Fitting a minibinder to a Blautia helix-turn-helix protein

A methionine on one of the target's helices offers a flexible, oily side chain to an approaching binder, with tyrosines and charged residues nearby. The target is a helix-turn-helix domain-containing protein from Blautia, and the sequence here may be just one domain of it.

Target sequence: METISELEAIEIFGDNLRDLMEDVRINQSELAKESRLTQCTISKYLNKQRMPSMKAIMNLCHALNCDYNDLLPDYYLVR

Starting minibinder, 71 residues: SPREAFVEMYRRIAEPFIEAAGEFAEPLRRMLEHALESGNIDRMINALQLAIELIIEMEFGEGAEEEAEEQ

Every structure and binding outcome described here is computed, and none is measured.

In the starting model, the binder's third helix lays Leu50, Leu54 and Glu57 against that methionine, Met54. From its second helix, Phe24 and Pro27 cover target Met58, while Met31 meets target Tyr68. Each round edits the parent sequence, meaning the best design so far.

Round 1. Is it correct to say that the E53Q variant outperforms the starting design in binding the target?

Result: Correct; it is predicted to outperform it. Binder Glu53, on the third helix, only grazes target Met54 and Arg79, whereas Gln53 rests against Met54 and Val78. A neutral amide is probably easier to place beside these oily groups than a charged carboxylate. Binder Asn40 and Asn46 also gain contact with target Tyr75, though binder Phe24 leaves target Asn59. E53Q is carried forward.

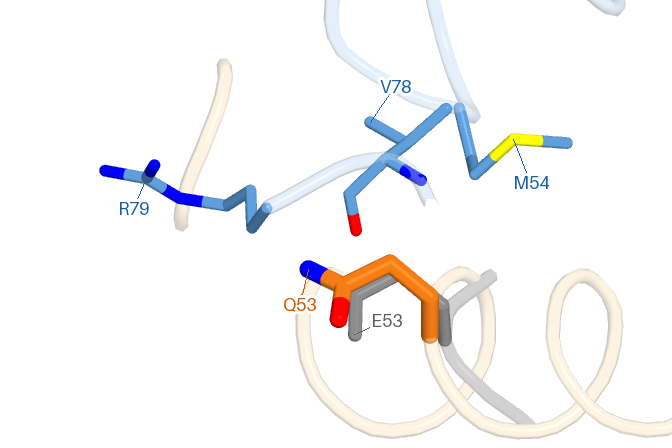
E53Q is shown with the old side chain gray, the new one orange, and target Met54, Val78 and Arg79 blue. These views use one predicted model apiece and draw its polar contacts as dashes; the text goes by what most predictions agree on, which may be fewer bonds.

Round 2. Does F24E+L54W make this binder stickier to the target?

Result: No, it is predicted to be far less sticky. In the parent sequence, Phe24 lies against target Lys55 and Met58, and Leu54 against target Met54 and Lys55. The variant cannot be placed reliably. Charge at position 24 or bulk at 54 could spoil this largely nonpolar fit, but their effects cannot be separated.

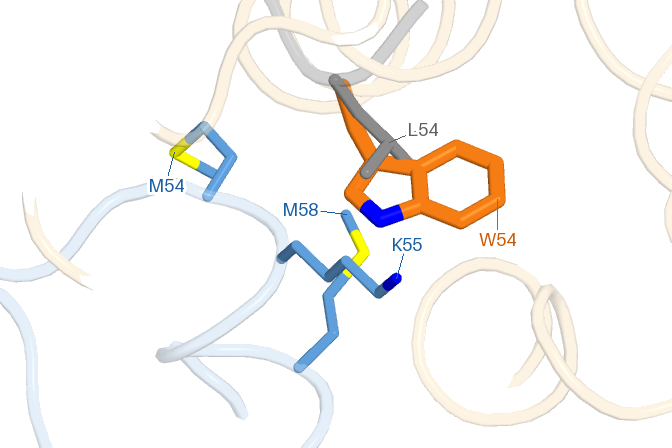
The L54W edit is shown with target Met54, Lys55 and Met58.

Round 3. Suppose N46F were present. Would this design become a poorer binder?

Result: Yes, a far poorer one in the prediction. Binder Asn46, on the third helix, touches target Tyr75 and hydrogen-bonds to the backbone of Tyr76. A phenyl ring cannot make that bond and may be too large for the spot, although no trustworthy pose emerges to confirm this.

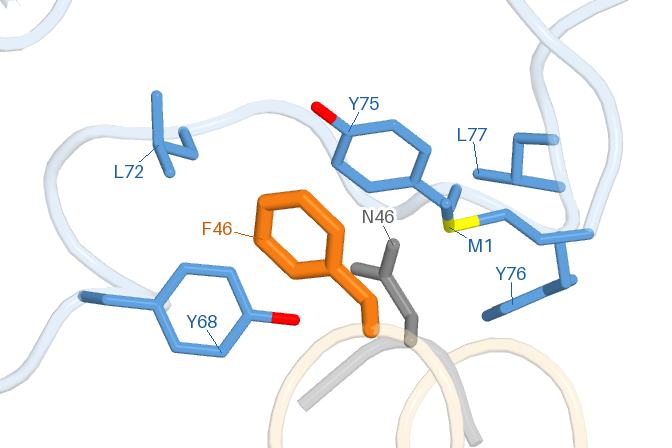
N46F appears with target Tyr68, Tyr75, Tyr76 and Leu77.

Round 4. Does the N46I variant outperform the parent sequence?

Result: No, it is predicted to underperform badly. Isoleucine is smaller than phenylalanine but also lacks the amide that reaches the backbone of target Tyr76, and the binding mode is again uncertain. This suggests that polarity matters here as well as size.

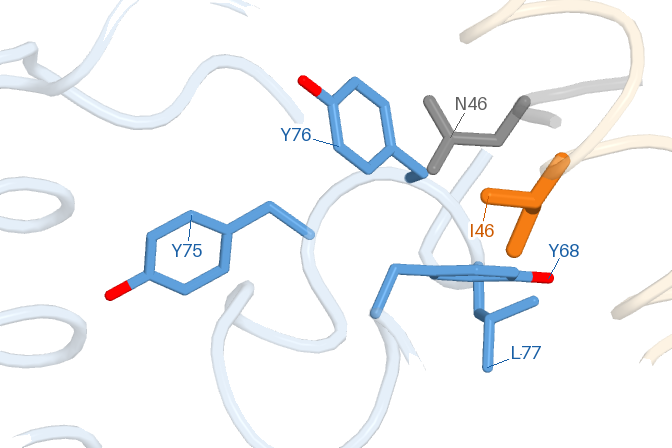
N46I appears with target Tyr68, Tyr75, Tyr76 and Leu77.

Round 5. Does M31R make the binder stickier?

Result: No, much less sticky, as modelled. Binder Met31 leans on the ring of target Tyr68, and the arginine variant finds no convincing position. The likely difficulty is putting a charge, which needs water or a partner, where a nonpolar chain fits.

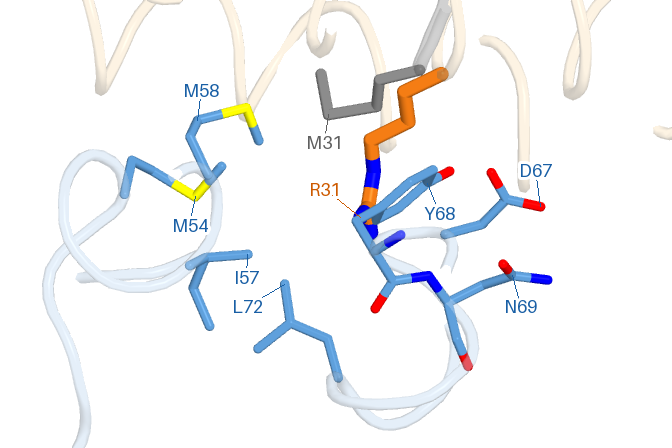
M31R, laid onto the parent's pose, is shown with target Met58, Asp67 and Tyr68.

Round 6. Suppose L50I+L54W were present. Would binding be poorer?

Result: Yes, it is expected to be far poorer. Binder Leu50 touches target Met54, Tyr68, Leu77 and Val78, and binder Leu54, a turn away, also meets Met54. The variant's contacts cannot be trusted. Both designs containing Trp54 fare badly, which hints at crowding, but neither tests it alone.

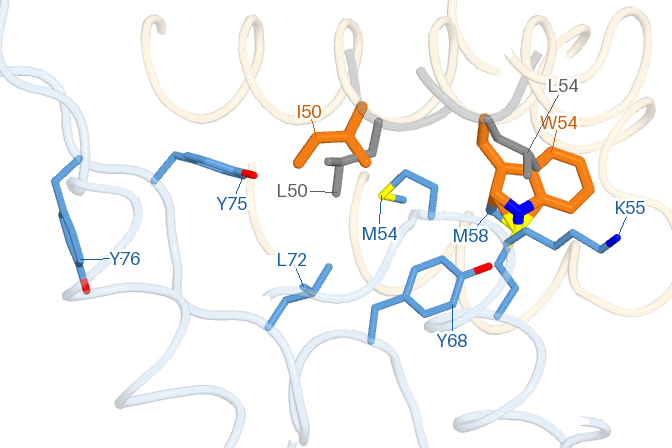
L50I+L54W is shown with target Met54, Lys55, Met58 and Tyr68.

Round 7. Is it correct to say that M58F improves on the parent sequence?

Result: Incorrect; its predicted binding falls far short. The binder's own Met58, on the third helix, merely brushes target Lys55, yet phenylalanine there leaves no dependable pose. So faint a contact does not explain so large a loss.

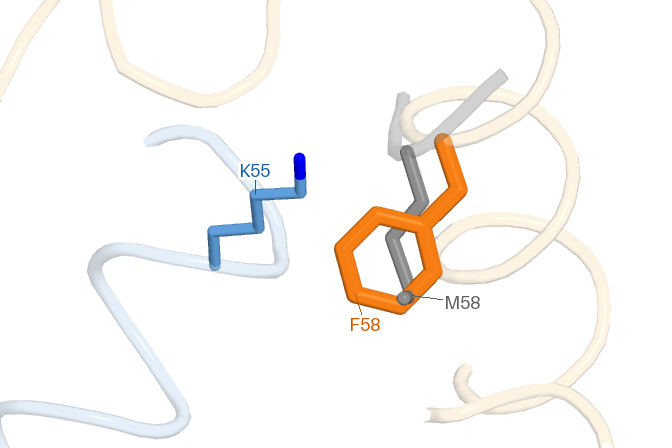
The binder's M58F edit is drawn with target Lys55.

Round 8. Does F24N+L54R make the binder stickier?

Result: No, the prediction is far less sticky. Binder Phe24 and Leu54 together cover target Met54, Lys55 and Met58, and their replacements cannot be located with confidence. Losing nonpolar cover is a plausible cause, as is repulsion between the new arginine and target Lys55.

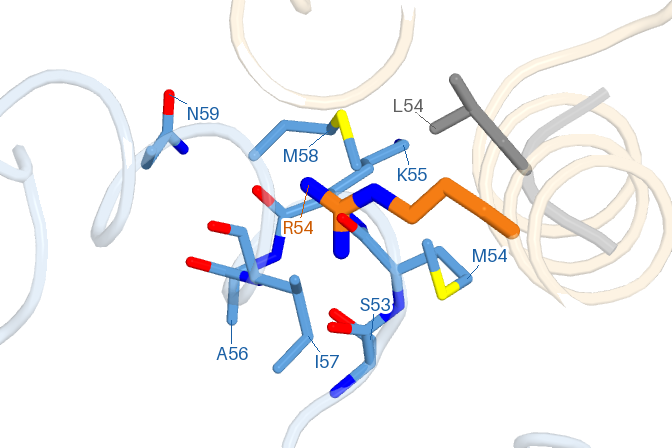
L54R, overlaid on the parent's pose, appears with target Met54, Lys55 and Met58.

Round 9. With L50P+E57S, would this design become a poorer binder?

Result: Yes, a much poorer one by computation. Binder Leu50 and Glu57 both touch target Met54, and Glu57 also hydrogen-bonds to the backbone of Met54 and Lys55. No credible complex is found for the variant. Serine may be too short to make those bonds, and proline tends to break helices, so either edit could be responsible.

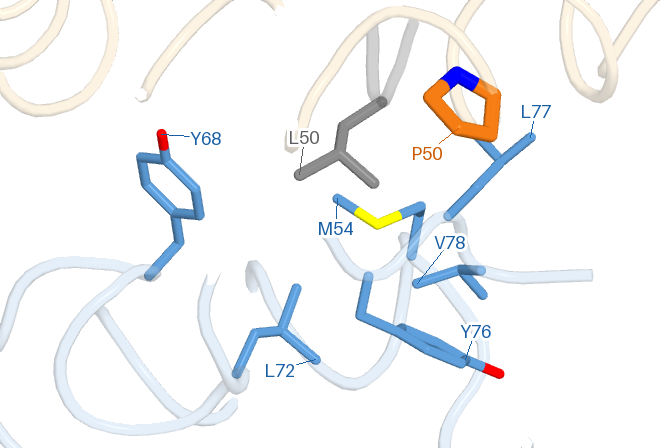
L50P, laid onto the parent's pose, is drawn with target Met54, Tyr68, Leu77 and Val78.

Round 10. Does the R43Q variant outperform the parent sequence?

Result: No, it is predicted to underperform by a wide margin. Binder Arg43, on the third helix, forms a salt bridge with target Asp74 and lies against Tyr75. Glutamine is shorter and uncharged, and the variant's placement is unresolved. The charge pair probably helps anchor this end of the helix.

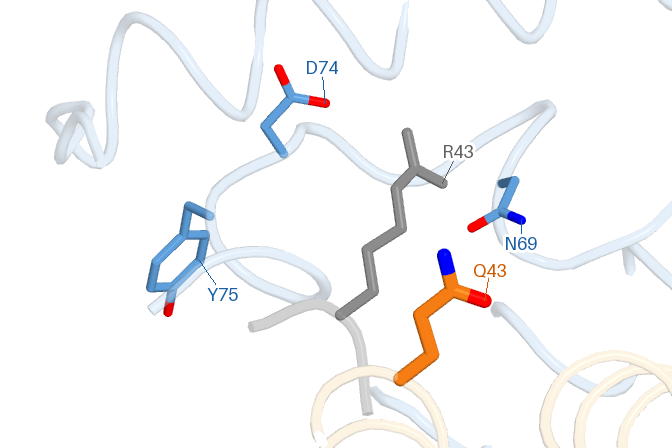
R43Q is shown with target Asn69, Asp74 and Tyr75.

Round 11. Does L50Q make the binder stickier?

Result: Yes, it is predicted to be far stickier. Where binder Leu50 touches target Met54, Tyr68, Leu77 and Val78, Gln50 keeps only Met54. The binder also gives up hydrogen bonds from Asn40 and Asn46, and the contact of its Gln53 with target Val78. In exchange its second helix engages more fully: Phe24 regains target Asn59, Arg30 settles against target Asp67, and His34 hydrogen-bonds to target Asp74.

A polar side chain at position 50 may let the whole binder seat better, even with less local packing. The parent sequence now carries E53Q+L50Q.

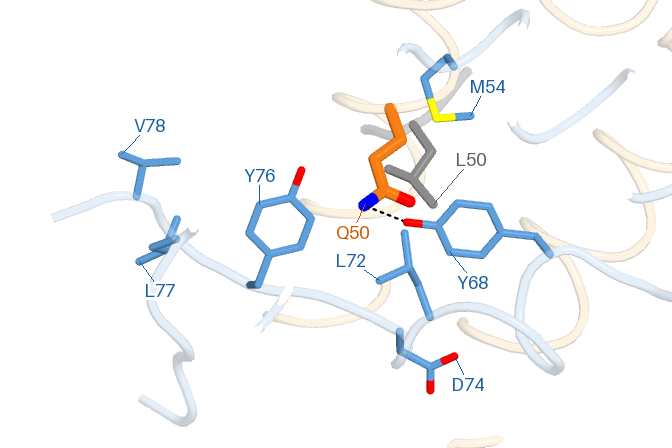
L50Q is shown with target Met54, Tyr68, Leu77 and Val78.

Round 12. Suppose E62R+E67K were present. Would binding be poorer?

Result: Yes, far poorer in the model. Both positions lie in the binder's acidic tail, where residue 62 has no lasting target contact before or after. Glu67 pairs with target Lys55, and Lys67 finds no steady partner. Contacts from binder His34 to target Asp74 and from binder Glu66 to target Thr41 also disappear. The tail seems to need its negative charge, though neither reversal is tested alone.

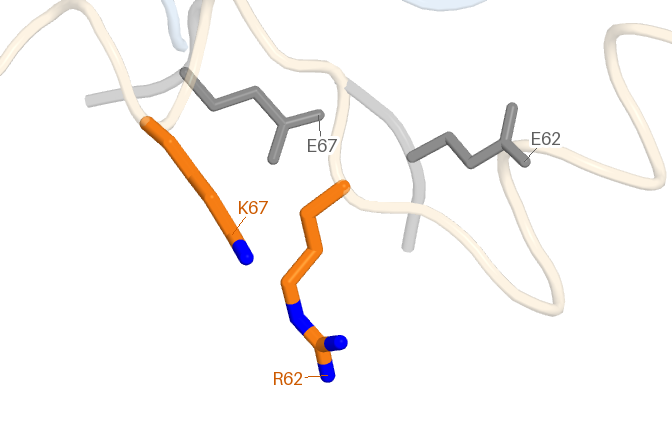
E62R+E67K is shown with the old binder laid onto the new pose and no target residue near enough to draw.

Round 13. With Gln50 now in place, does N46F outperform the parent sequence?

Result: No, predicted binding is far weaker. Binder Asn46 now only skims target Asp74, Tyr75 and Tyr76. Phe46 does press against Tyr76, but the binder shifts, and its Glu66 loses target Thr41 and Tyr45. Since this parent already lacks the hydrogen bond from Asn46, the ring probably does harm by disturbing how the binder sits.

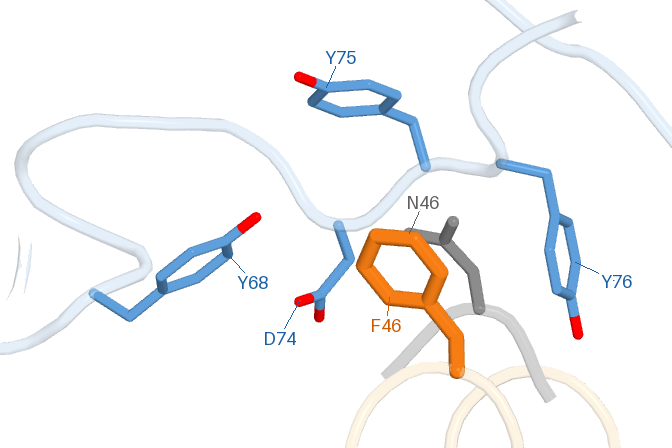
N46F is drawn with target Tyr68, Asp74, Tyr75 and Tyr76.

Round 14. Does F24Y make the binder stickier?

Result: No, it is predicted to be about equally sticky. Binder Tyr24 keeps the phenylalanine's contacts with target Met58 and Asn59 and adds a hydrogen bond to Asn59, but no longer lies against Lys55. The trade appears even, suggesting that either ring serves. The parent sequence keeps Phe24.

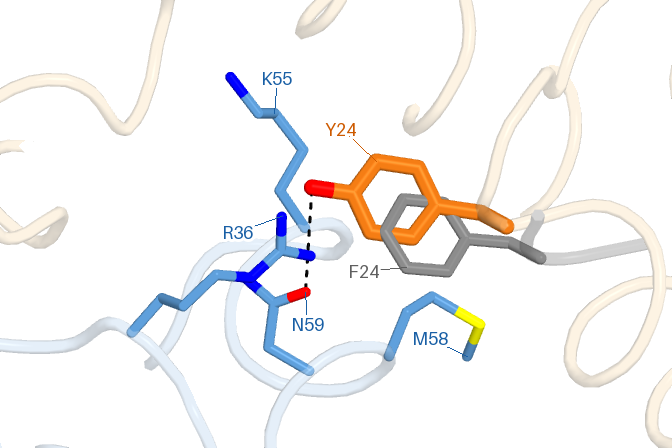
F24Y appears with target Arg36, Lys55, Met58 and Asn59.

Round 15. Suppose F24V+E65Q were present. Would this become a poorer binder?

Result: Yes, a far poorer one is expected. Binder Phe24 spans target Lys55, Met58 and Asn59, while Glu65 in the tail forms a salt bridge with target Arg50. The variant has no reliable binding geometry. Valine's short reach, the missing charge or both may account for it.

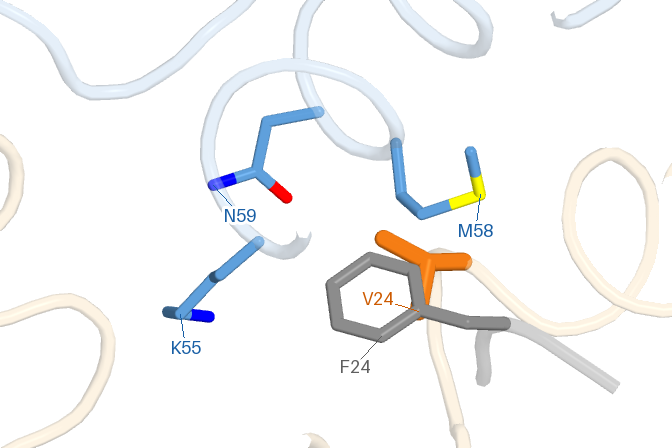
F24V appears with target Lys55, Met58 and Asn59.

Round 16. Is it correct to say that M31S+N46F outperforms the parent sequence?

Result: Incorrect; it is computed to underperform heavily. Binder Ser31 still touches target Tyr68 and adds a hydrogen bond to its backbone. Binder Phe46 meets target Tyr68 and Leu72, away from the loop residues that Asn46 skims, and binder Ala47 also reaches Tyr68. However, the pose moves, parting binder His34, Arg43 and Glu66 from target Asp74, Tyr75 and Thr41, respectively. The local gains apparently cannot repay losses spread across the interface.

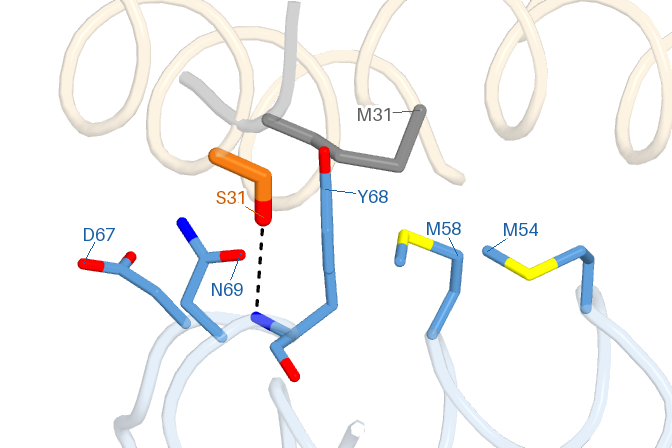
M31S is shown with target Met54, Met58, Tyr68 and Asn69.

Round 17. Does H34R+E67L make the binder stickier?

Result: No, much less sticky in the prediction. Binder His34, on the second helix, hydrogen-bonds to target Asn69 and Asp74, whereas Arg34 pairs with target Asp67. In the tail, Leu67 touches target Leu37 in place of the salt bridge to Lys55. Binder Arg43 also leaves target Tyr75. The new contacts seem to be worth less than the old, but neither edit can be singled out.

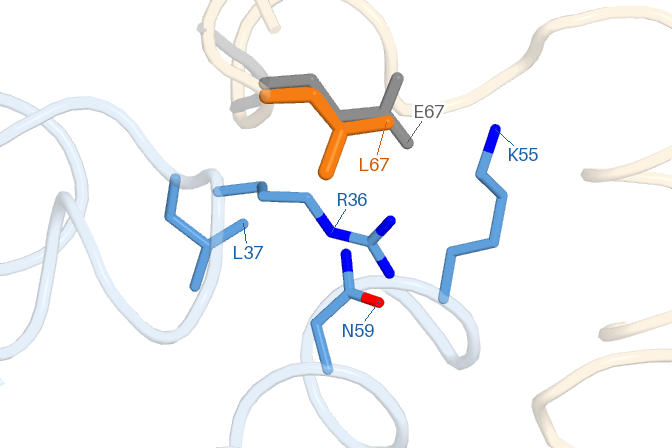
E67L is drawn with target Arg36, Leu37, Lys55 and Asn59.

Round 18. With E66D, would this design become a poorer binder?

Result: No, it is predicted to be about as good as before. Binder Glu66 hydrogen-bonds to target Tyr45 and Ser53 and, backbone to backbone, to Thr38, while resting on Thr41. The shorter Asp66 keeps Thr41 and Tyr45 and exchanges the others for a salt bridge with target Arg50. These changes seem to balance, and the parent sequence stays as it is.

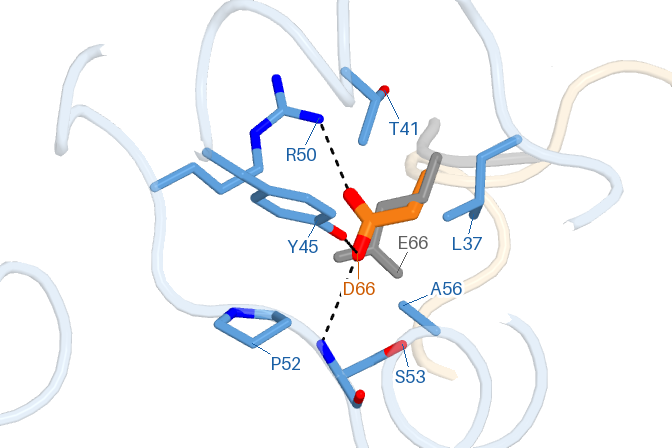
E66D is shown with target Thr41, Tyr45, Arg50 and Ser53.

Round 19. Is it correct to say that Q50N+E66D outperforms the parent sequence?

Result: Correct; it is predicted to bind better. Like Gln50, binder Asn50 touches target Met54, but it also hydrogen-bonds to Tyr68 and Arg79. Binder Asp66 behaves much as in the previous round, adding a bond from its backbone to target Thr41. Because E66D alone makes little difference, the gain probably comes from the shorter amide at position 50, perhaps with help from Asp66. Both edits are kept.

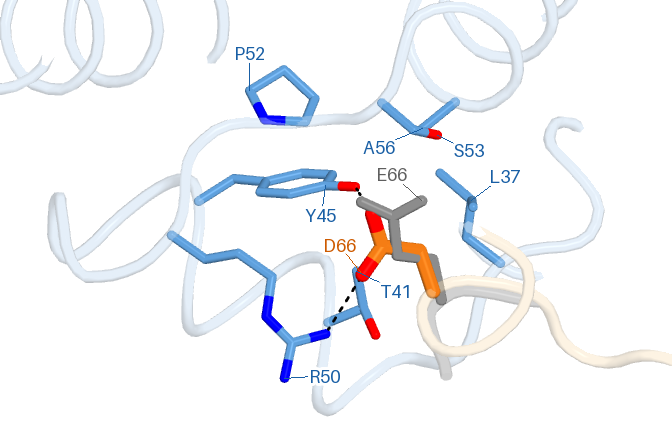
The E66D edit of this pair is shown with target Thr41, Tyr45, Arg50 and Ser53.

The best design overall carries L50N+E53Q+E66D relative to the start. It is predicted to bind far better than the starting design, and its interface is modelled with confidence.

Final sequence: SPREAFVEMYRRIAEPFIEAAGEFAEPLRRMLEHALESGNIDRMINALQNAIQLIIEMEFGEGAEDEAEEQ

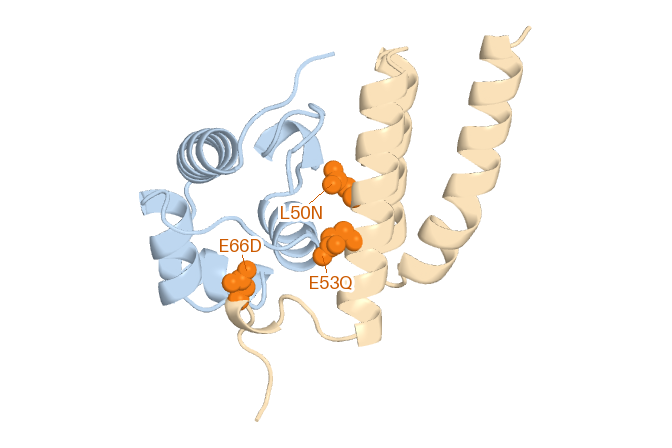
The final complex has the target in pale blue, the binder in pale orange, and side chains that differ from the start as orange spheres.

The predictions favor a binder that covers target Met54, Met58 and Tyr68 with an aromatic ring at position 24, methionine at 31 and leucine at 54, while its Glu57 holds the backbone of target Met54 and Lys55. Beside this nonpolar patch they favor neutral amides: asparagine or glutamine at binder position 50, and glutamine at 53. Toward the target loop containing Asp74 and Tyr75, they favor keeping binder Arg43, Asn46 and probably His34. The tail does best when acidic at positions 65 to 67, facing target Arg50 and Lys55.

The predictions discourage charge at binder position 31, loss of charge at 43, bulky nonpolar residues at 46 and phenylalanine at 58. With less certainty, because the edits come in pairs, they also argue against losing the ring at 24, placing tryptophan or arginine at 54, putting proline in the third helix and making the tail positive.